Substitutions in a nanobody directed at Group-specific protein

Target, Group-specific protein: MNNGLKFKIFELHCLVQKTYSDIKIACDIAIYQENTSKYLISLGFLNKSYMTYIEAKRFYRENEELVSVEFDNFFDMYDKLENELKQVISTEDKNPSLLHSRLDQFQQKVENINDLIKVLQNAR

Starting nanobody: QLQLVESGGGLVQAGGSMRLSCAASGSIIDNLMGWHRQAPGKQRELVAAIVSRFIDEDDSVKGRFTISRDNTKNTVYLQMNSLKVEDTAVYYCARQQIKDADKVYWGQGTQVTVSS

Structure prediction before any mutation:
């Protein structure tokens, strides 16, 4: 794998990690905090995550050599999680059990990418 | 348990081609599969590796060697073209599970000899 492709994979991985970190915070707030301002705060982190997601998706589309099942699964699962979180926020759902399940599923997709990156770094 | 069987090595003249095969005893889908080589008196070095759809190739073989795999046969291949005398080595298949990256499994090796 050439050095240009290695740098592109790691750049996309950085965007994936930042996207995940912010939506995880948004979901945790919506699930675990008990005050009504939580939905507005959660929306703020969701919007931050979405801006990074758009950047990641553009980078992915511009670099066809990065196209893989692992990244496809990340983008697909993000869309499902974002839709569920928006529903929770807009309806002020106080018992968002599906959101928790979607977050767990999304975390697994991110972990699959982390595992892939680890073996690519250690191939030598 | 986890076995790797290399085949396809032998003697070939410089400029020739050869294809190595490595059959694995289980699914390779979630694995990094690789070819390494060791020339006499030298350290073992990575030649090429494949994981998911990503390929890593040593610069010395880029454009001449192609790694590929067939997941239905649990087999990885190394197509070697434009062979040079300096490609002479024992070639080893390697297997590394993505979810257990600390363990690398090696085949017994196959000799490739390139004569001038």
């Amino acid at each position: 794998m050439n050095n240009g492709l290695k740098f592109k994979i790691f750049e996309l991985h950085c965007l994936v990690q930042k996207t995940y970190s912010d939506i995880k915070i948004a979901c945790d707030i919506a699930i675990y905090q008990e005050n009504t301002s939580k939905y507005l705060i959660s929306l703020g982190f969701l919007n931050k995550s979405y801006m990074t997601y758009i950047e990641a998706k553009r980078f992915y589309r511009e670099n066809e050599e990065l196209v893989s099942v692992e990244f496809d699964n990340f983008f697909d699962m993000y869309d499902k999680l974002e839709n569920e979180l928006k529903q929770v926020i807009s309806t002020e759902d106080k018992n968002p059990s599906l959101l928790h399940s979607r977050l767990d599923q999304f975390q697994q997709k991110v972990e699959n990418i982390n595992d892939l990156i680890k073996v690519l770094q250690n191939a030598r | 348990q986890l076995q790797l069987v290399e085949s396809g090595g032998g003697l070939v003249q410089a400029g020739g081609s050869m294809r190595l095969s490595c059959a694995a005893s289980g699914s390779i889908i979630d694995n990094l599969m690789g070819w390494h080589r060791q020339a006499p008196g030298k350290q073992r070095e990575l030649v090429a590796a494949i994981v998911s759809r990503f390929i890593d190739e040593d610069d010395s073989v880029k454009g001449r060697f192609t790694i590929s795999r067939d997941n239905t046969k649990n087999t990885v291949y190394l197509q070697m073209n434009s062979l040079k005398v300096e490609d002479t080595a024992v070639y080893y298949c390697a297997r590394q599970q993505i979810k257990d990256a600390d363990k690398v499994y090696w085949g017994q090796g196959t000799q490739v000899t390139v004569s001038s």

Both chains are numbered sequentially, not by an antibody scheme. The site is largely helical. Binder L32 (CDR1), V51 and F54 (CDR2) and I98 (CDR3) cover a nonpolar patch that includes target I9, L66, L116, V119 and L120. Other CDR2 residues reach the target's N-terminus and its V67–E70 segment.

Every effect on binding reported here is computed rather than measured, as is every structure. Each mutant is made from the running best, initially the starting nanobody.

1. The S52→Q, D56→M mutant is predicted to perform far worse against the target than the running best. Binder S52 hydrogen-bonds to target E70, and binder D56 to the backbone of target M1. The mutant cannot be placed reliably; methionine's inability to replace the aspartate's bond is one possible cause.

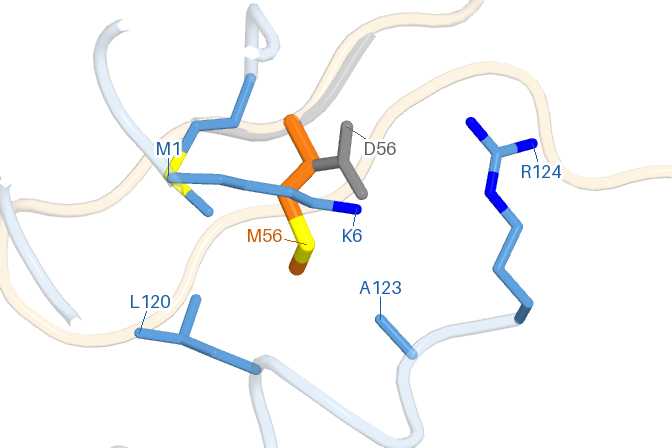
D56→M overlaid on the earlier pose near target M1, K6 and R124, with the old side chain gray, the new one orange and target residues blue. Dashes in these pictures mark polar contacts in a single prediction; the text goes by what most predictions agree on, which may be fewer bonds.

2. With Q97→W and I98→W on the binder, predicted affinity falls sharply relative to the running best. Binder Q97 only grazes target V119, while I98 rests against target D115 and V119. No dependable pose emerges, perhaps because two adjacent indole rings crowd this helix.

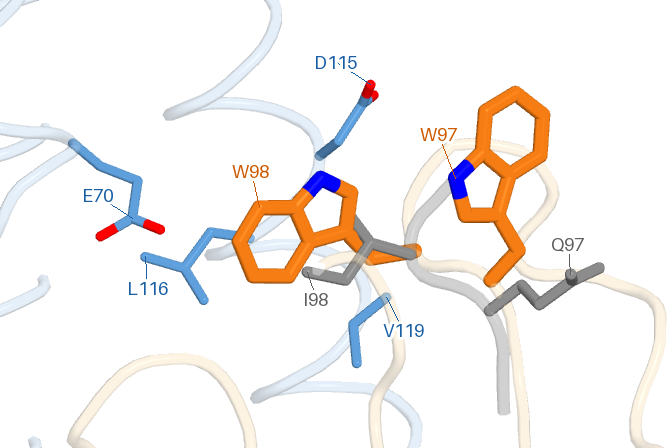
I98→W and Q97→W with target E70, D115, L116 and V119.

3. The F54→L, Q97→H mutant is assessed next, and its computed binding is stronger than that of the running best. Leucine keeps target L66, S68 and L116 but gives up I9, F71 and L120; histidine, like glutamine, hardly meets target V119. Binder L32 gains target L120, binder A101 gains V119, and binder E57 pairs backbones with target N2, while binder R53 and D56 lose hydrogen bonds. A smaller residue at 54 may let the loops resettle, although neither substitution is isolated. Both are carried forward.

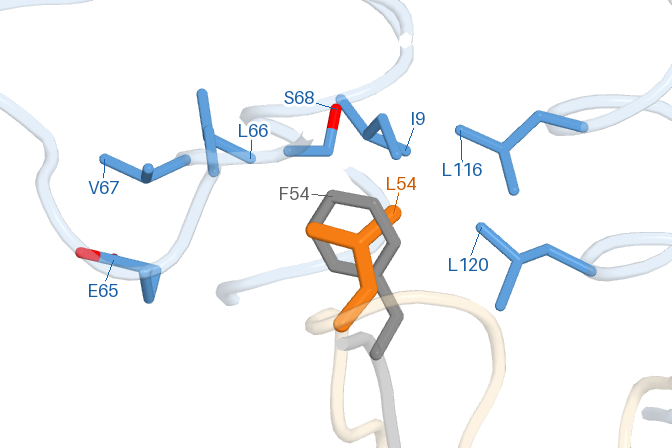
F54→L with target I9, L66, S68, L116 and L120.

4. The binder with L32→F is expected to bind much less avidly than the running best. The leucine sits against target V119, L120 and A123, and phenylalanine leaves the binding mode uncertain. Since both are nonpolar, size or shape is the likely problem.

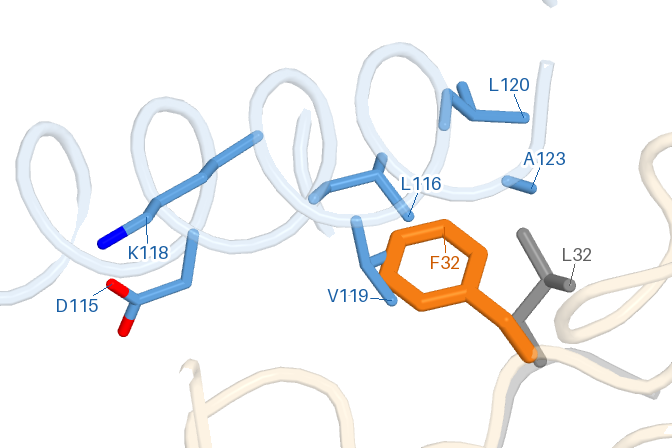
L32→F overlaid on the earlier pose near target V119, L120 and A123.

5. The E57→K, Q96→I mutant seems, as modelled, to bind far less strongly than the running best. Binder E57 bonds to target N2 through its backbone, and binder Q96 lies against target V119. The mutant has no trustworthy pose, and these contacts do not clearly explain the loss.

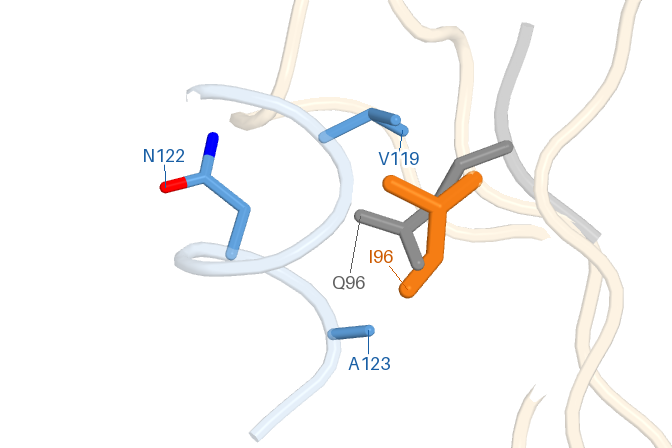
Q96→I overlaid on the earlier pose near target V119, N122 and A123.

6. For S52→D with V104→I, predicted affinity is improved over the running best. Where serine bonds to target E70, aspartate lies against target S68 and V69 and hydrogen-bonds to the V69 backbone. Binder position 104 goes from no steady contact to brushing target N122. A backbone amide suits a carboxylate and may account for the gain, but the two effects are not separated. Both substitutions are kept.

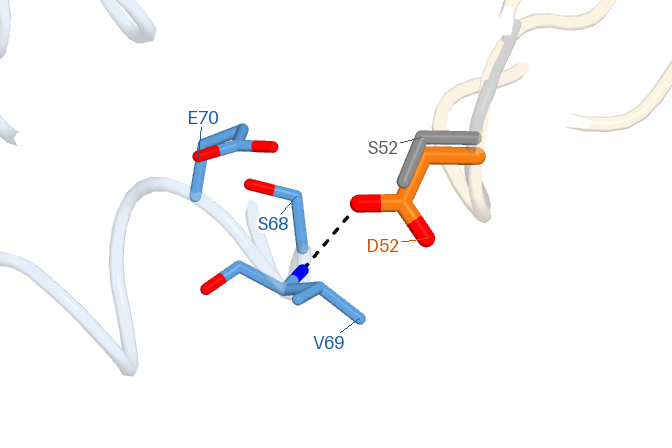
S52→D with target S68, V69 and E70.

7. Against the target, the R53→L, L54→K form is predicted to perform far worse than the running best. In that design, binder R53 forms a salt bridge with target D72, and L54 touches target I9, L66, S68 and L116. The mutant finds no convincing placement, plausibly because it removes an ion pair and puts charge into a nonpolar patch.

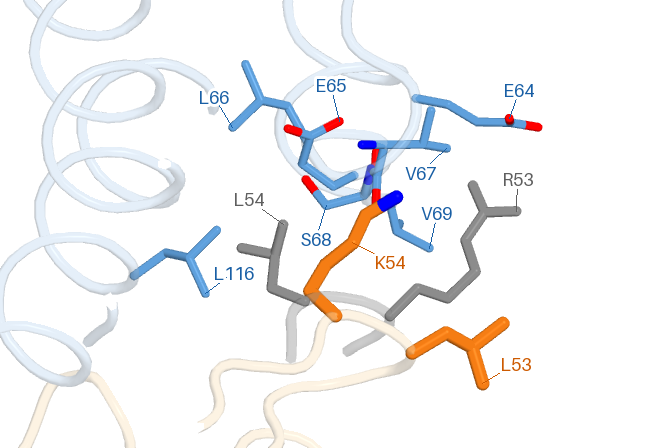
L54→K and R53→L overlaid on the earlier pose near target L66, V67, S68 and L116.

8. With L32→K and D52→Y, computed affinity drops far below that of the running best. Lysine keeps target V119 and bonds to its backbone but loses L120 and A123. Tyrosine trades the bond to target V69 for one to E70 and reaches L116. Binder V51 and L54 lose target L116, and binder Q96 loses V119, although L54 and I98 make new contacts. The additions apparently do not offset the disturbed nonpolar packing.

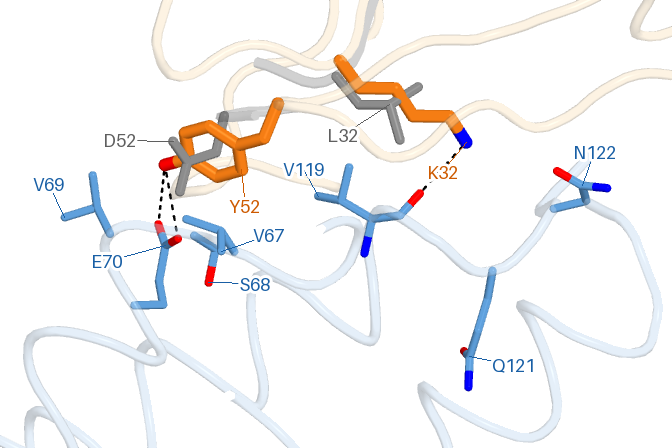
D52→Y and L32→K with target S68, V69, E70 and V119.

9. For the I55→V, I98→Y mutant, modelled binding is much weaker than that of the running best. Binder I55 scarcely reaches target L5, whereas I98 leans on target D115. The new contacts are unresolved. As in mutant 2, an aromatic ring at 98 may be too bulky, though neither mutant tests it alone.

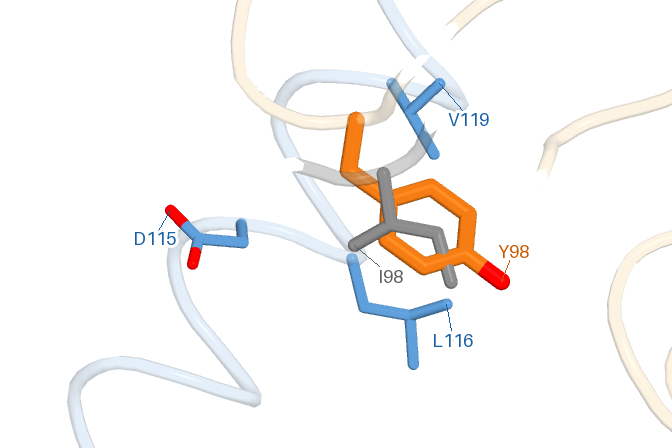
I98→Y overlaid on the earlier pose near target D115, L116 and V119.

10. The binder with L32→V and Q96→V is predicted to bind far less avidly than the running best. Both original side chains cover target V119 and A123, and L32 also meets target L120. No reliable complex results; the shorter valines may fail to reach this helix.

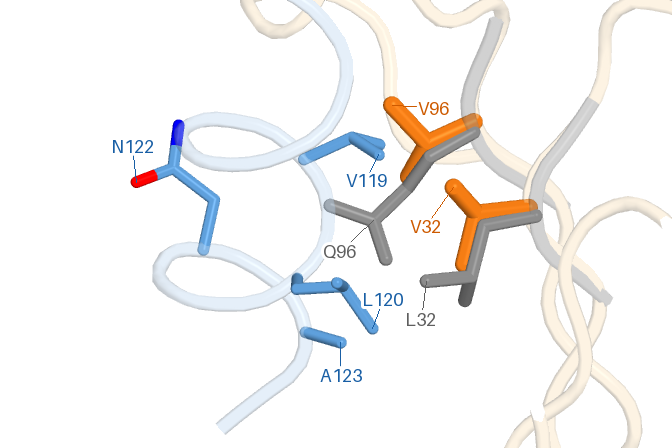
L32→V and Q96→V overlaid on the earlier pose near target V119, L120, N122 and A123.

11. The L54→D, D56→R mutant appears, by prediction, to bind much less strongly than the running best. Binder L54 occupies the nonpolar patch, and D56 bonds to the backbone of target M1 and N2. The mutant's position is uncertain, but burying a carboxylate and replacing a hydrogen-bond acceptor with a long cation could both be costly.

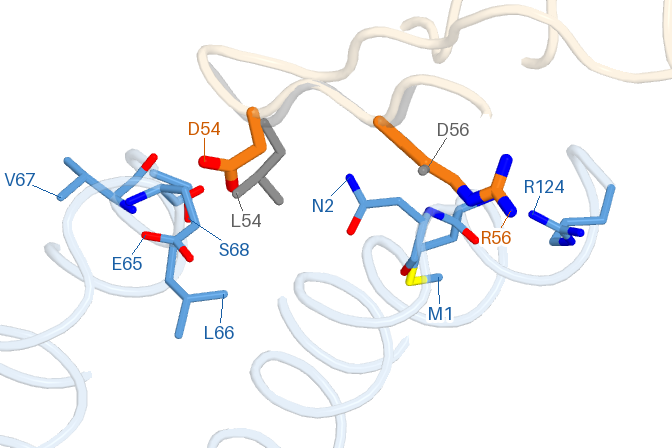
L54→D and D56→R overlaid on the earlier pose near target M1, N2, L66 and S68.

12. For Q96→L, predicted affinity is severely compromised relative to the running best. Glutamine lies against target V119 and A123, yet leucine yields no credible pose despite these nonpolar neighbours. The amide may support a polar interaction or the shape of CDR3, which would also fit mutants 5 and 10.

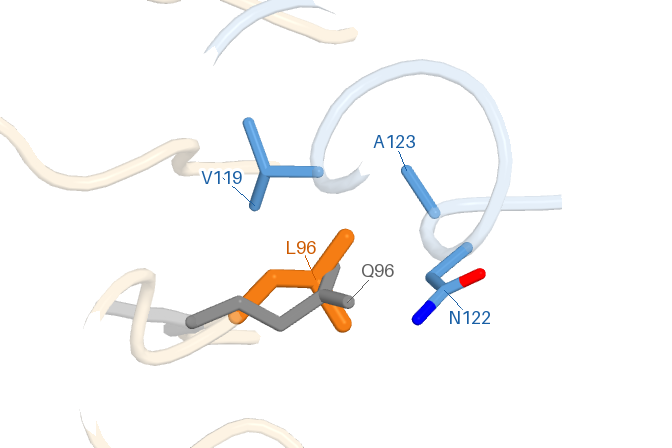
Q96→L overlaid on the earlier pose near target V119, N122 and A123.

13. The A101→Y form is computed to perform worse against the target than the running best. Tyrosine touches the same target residues as alanine, K118, V119 and N122, while binder D102 loses its hydrogen bond to N122. The ring seems to displace a useful neighbour without finding a new partner.

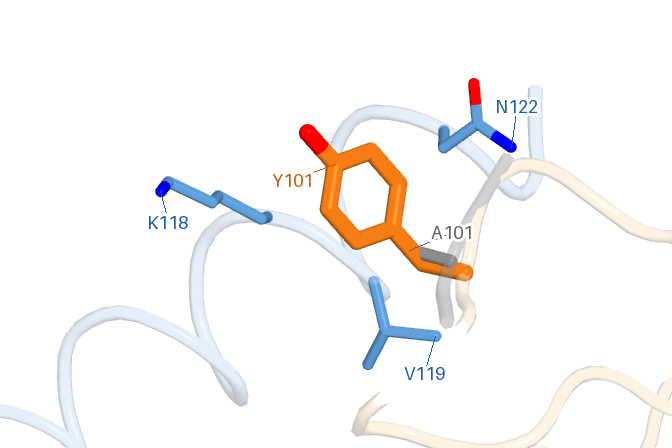
A101→Y with target K118, V119 and N122.

14. With I98→Q and A101→Y, predicted affinity is greatly decreased relative to the running best. Binder I98 and A101 lie along the target helix from D115 to N122, and the mutant cannot be positioned with confidence. The loss exceeds that from A101→Y alone, suggesting that glutamine is a poor replacement for the nonpolar isoleucine.

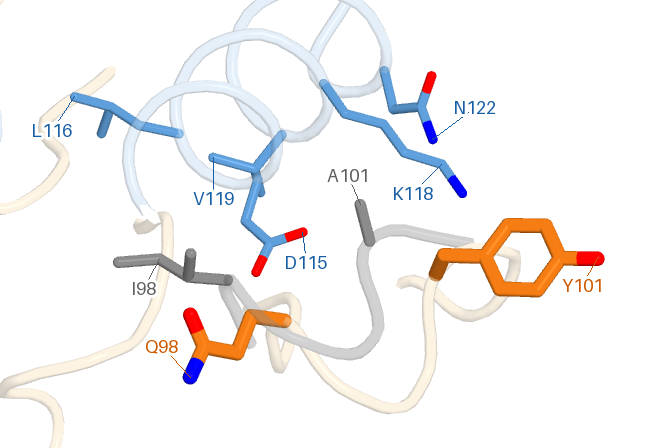
A101→Y and I98→Q overlaid on the earlier pose near target D115, K118, V119 and N122.

15. For the L54→I mutant, computed binding is stronger than that of the running best. Isoleucine retains target L66 and S68 and exchanges I9 and L116 for L5 and L120. Binder framework residue L46 gains target A123, although binder D52 now sits near the like-charged target E70. The two side chains are isomers, so the gain probably reflects where they branch. The substitution is kept.

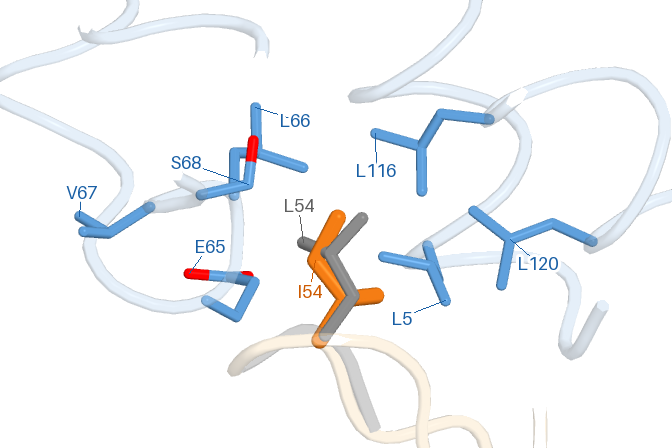
L54→I with target L5, L66, S68, L116 and L120.

16. The binder with D56→L and D58→Y is expected to bind far less avidly than the running best. Binder D56 hydrogen-bonds to target M1 and N2 and touches L5, whereas D58 has no stable partner in this design. No well-defined pose is obtained. Leucine cannot make those bonds, a plausible cause, though the tyrosine may contribute.

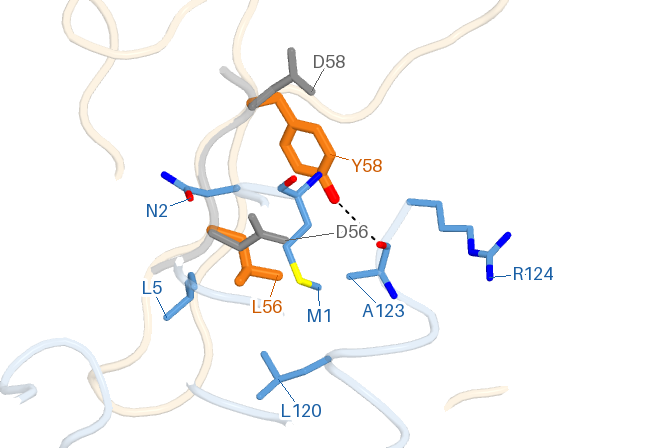
D56→L and D58→Y overlaid on the earlier pose near target M1, N2, L5 and R124.

The overall best is mutant 15, which differs from the start by S52→D, F54→I, Q97→H and V104→I. It ranks far above the start in predicted binding, and its interface is modelled with moderate confidence.

Final nanobody: QLQLVESGGGLVQAGGSMRLSCAASGSIIDNLMGWHRQAPGKQRELVAAIVDRIIDEDDSVKGRFTISRDNTKNTVYLQMNSLKVEDTAVYYCARQHIKDADKIYWGQGTQVTVSS

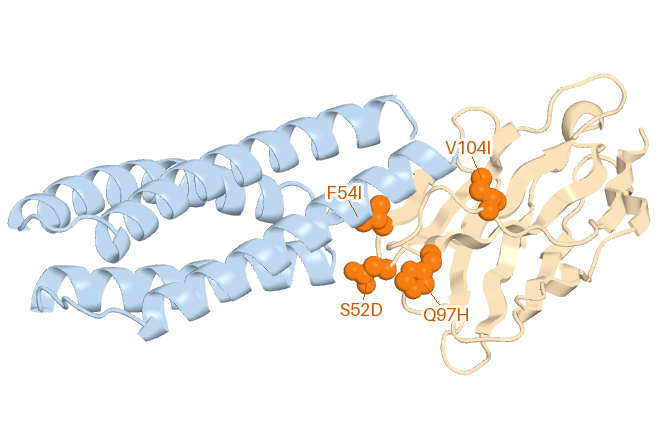
The final complex, with the target pale blue, the binder pale orange and side chains that differ from the start as orange spheres.

The predictions favor medium-sized aliphatic side chains over the target's nonpolar patch: leucine at binder position 32, against target V119, L120 and A123, and isoleucine at 54, against target L5, L66 and L120. Binder V51 and I98 extend this packing, and alanine suits position 101 better than tyrosine.

Around the patch they favor polar groups with specific partners. Binder D52 bonds to the backbone of target V69, D56 to target M1 and N2, and Q96 to the backbone of target N122. Binder K99 and D102, never varied, form salt bridges with target D115 and K118, respectively.

Single substitutions argue against phenylalanine at binder position 32, leucine at 96 and tyrosine at 101. Paired substitutions argue, less conclusively, against charge at 32 or 54, aromatic or polar residues at 98, and loss of the aspartate at 56.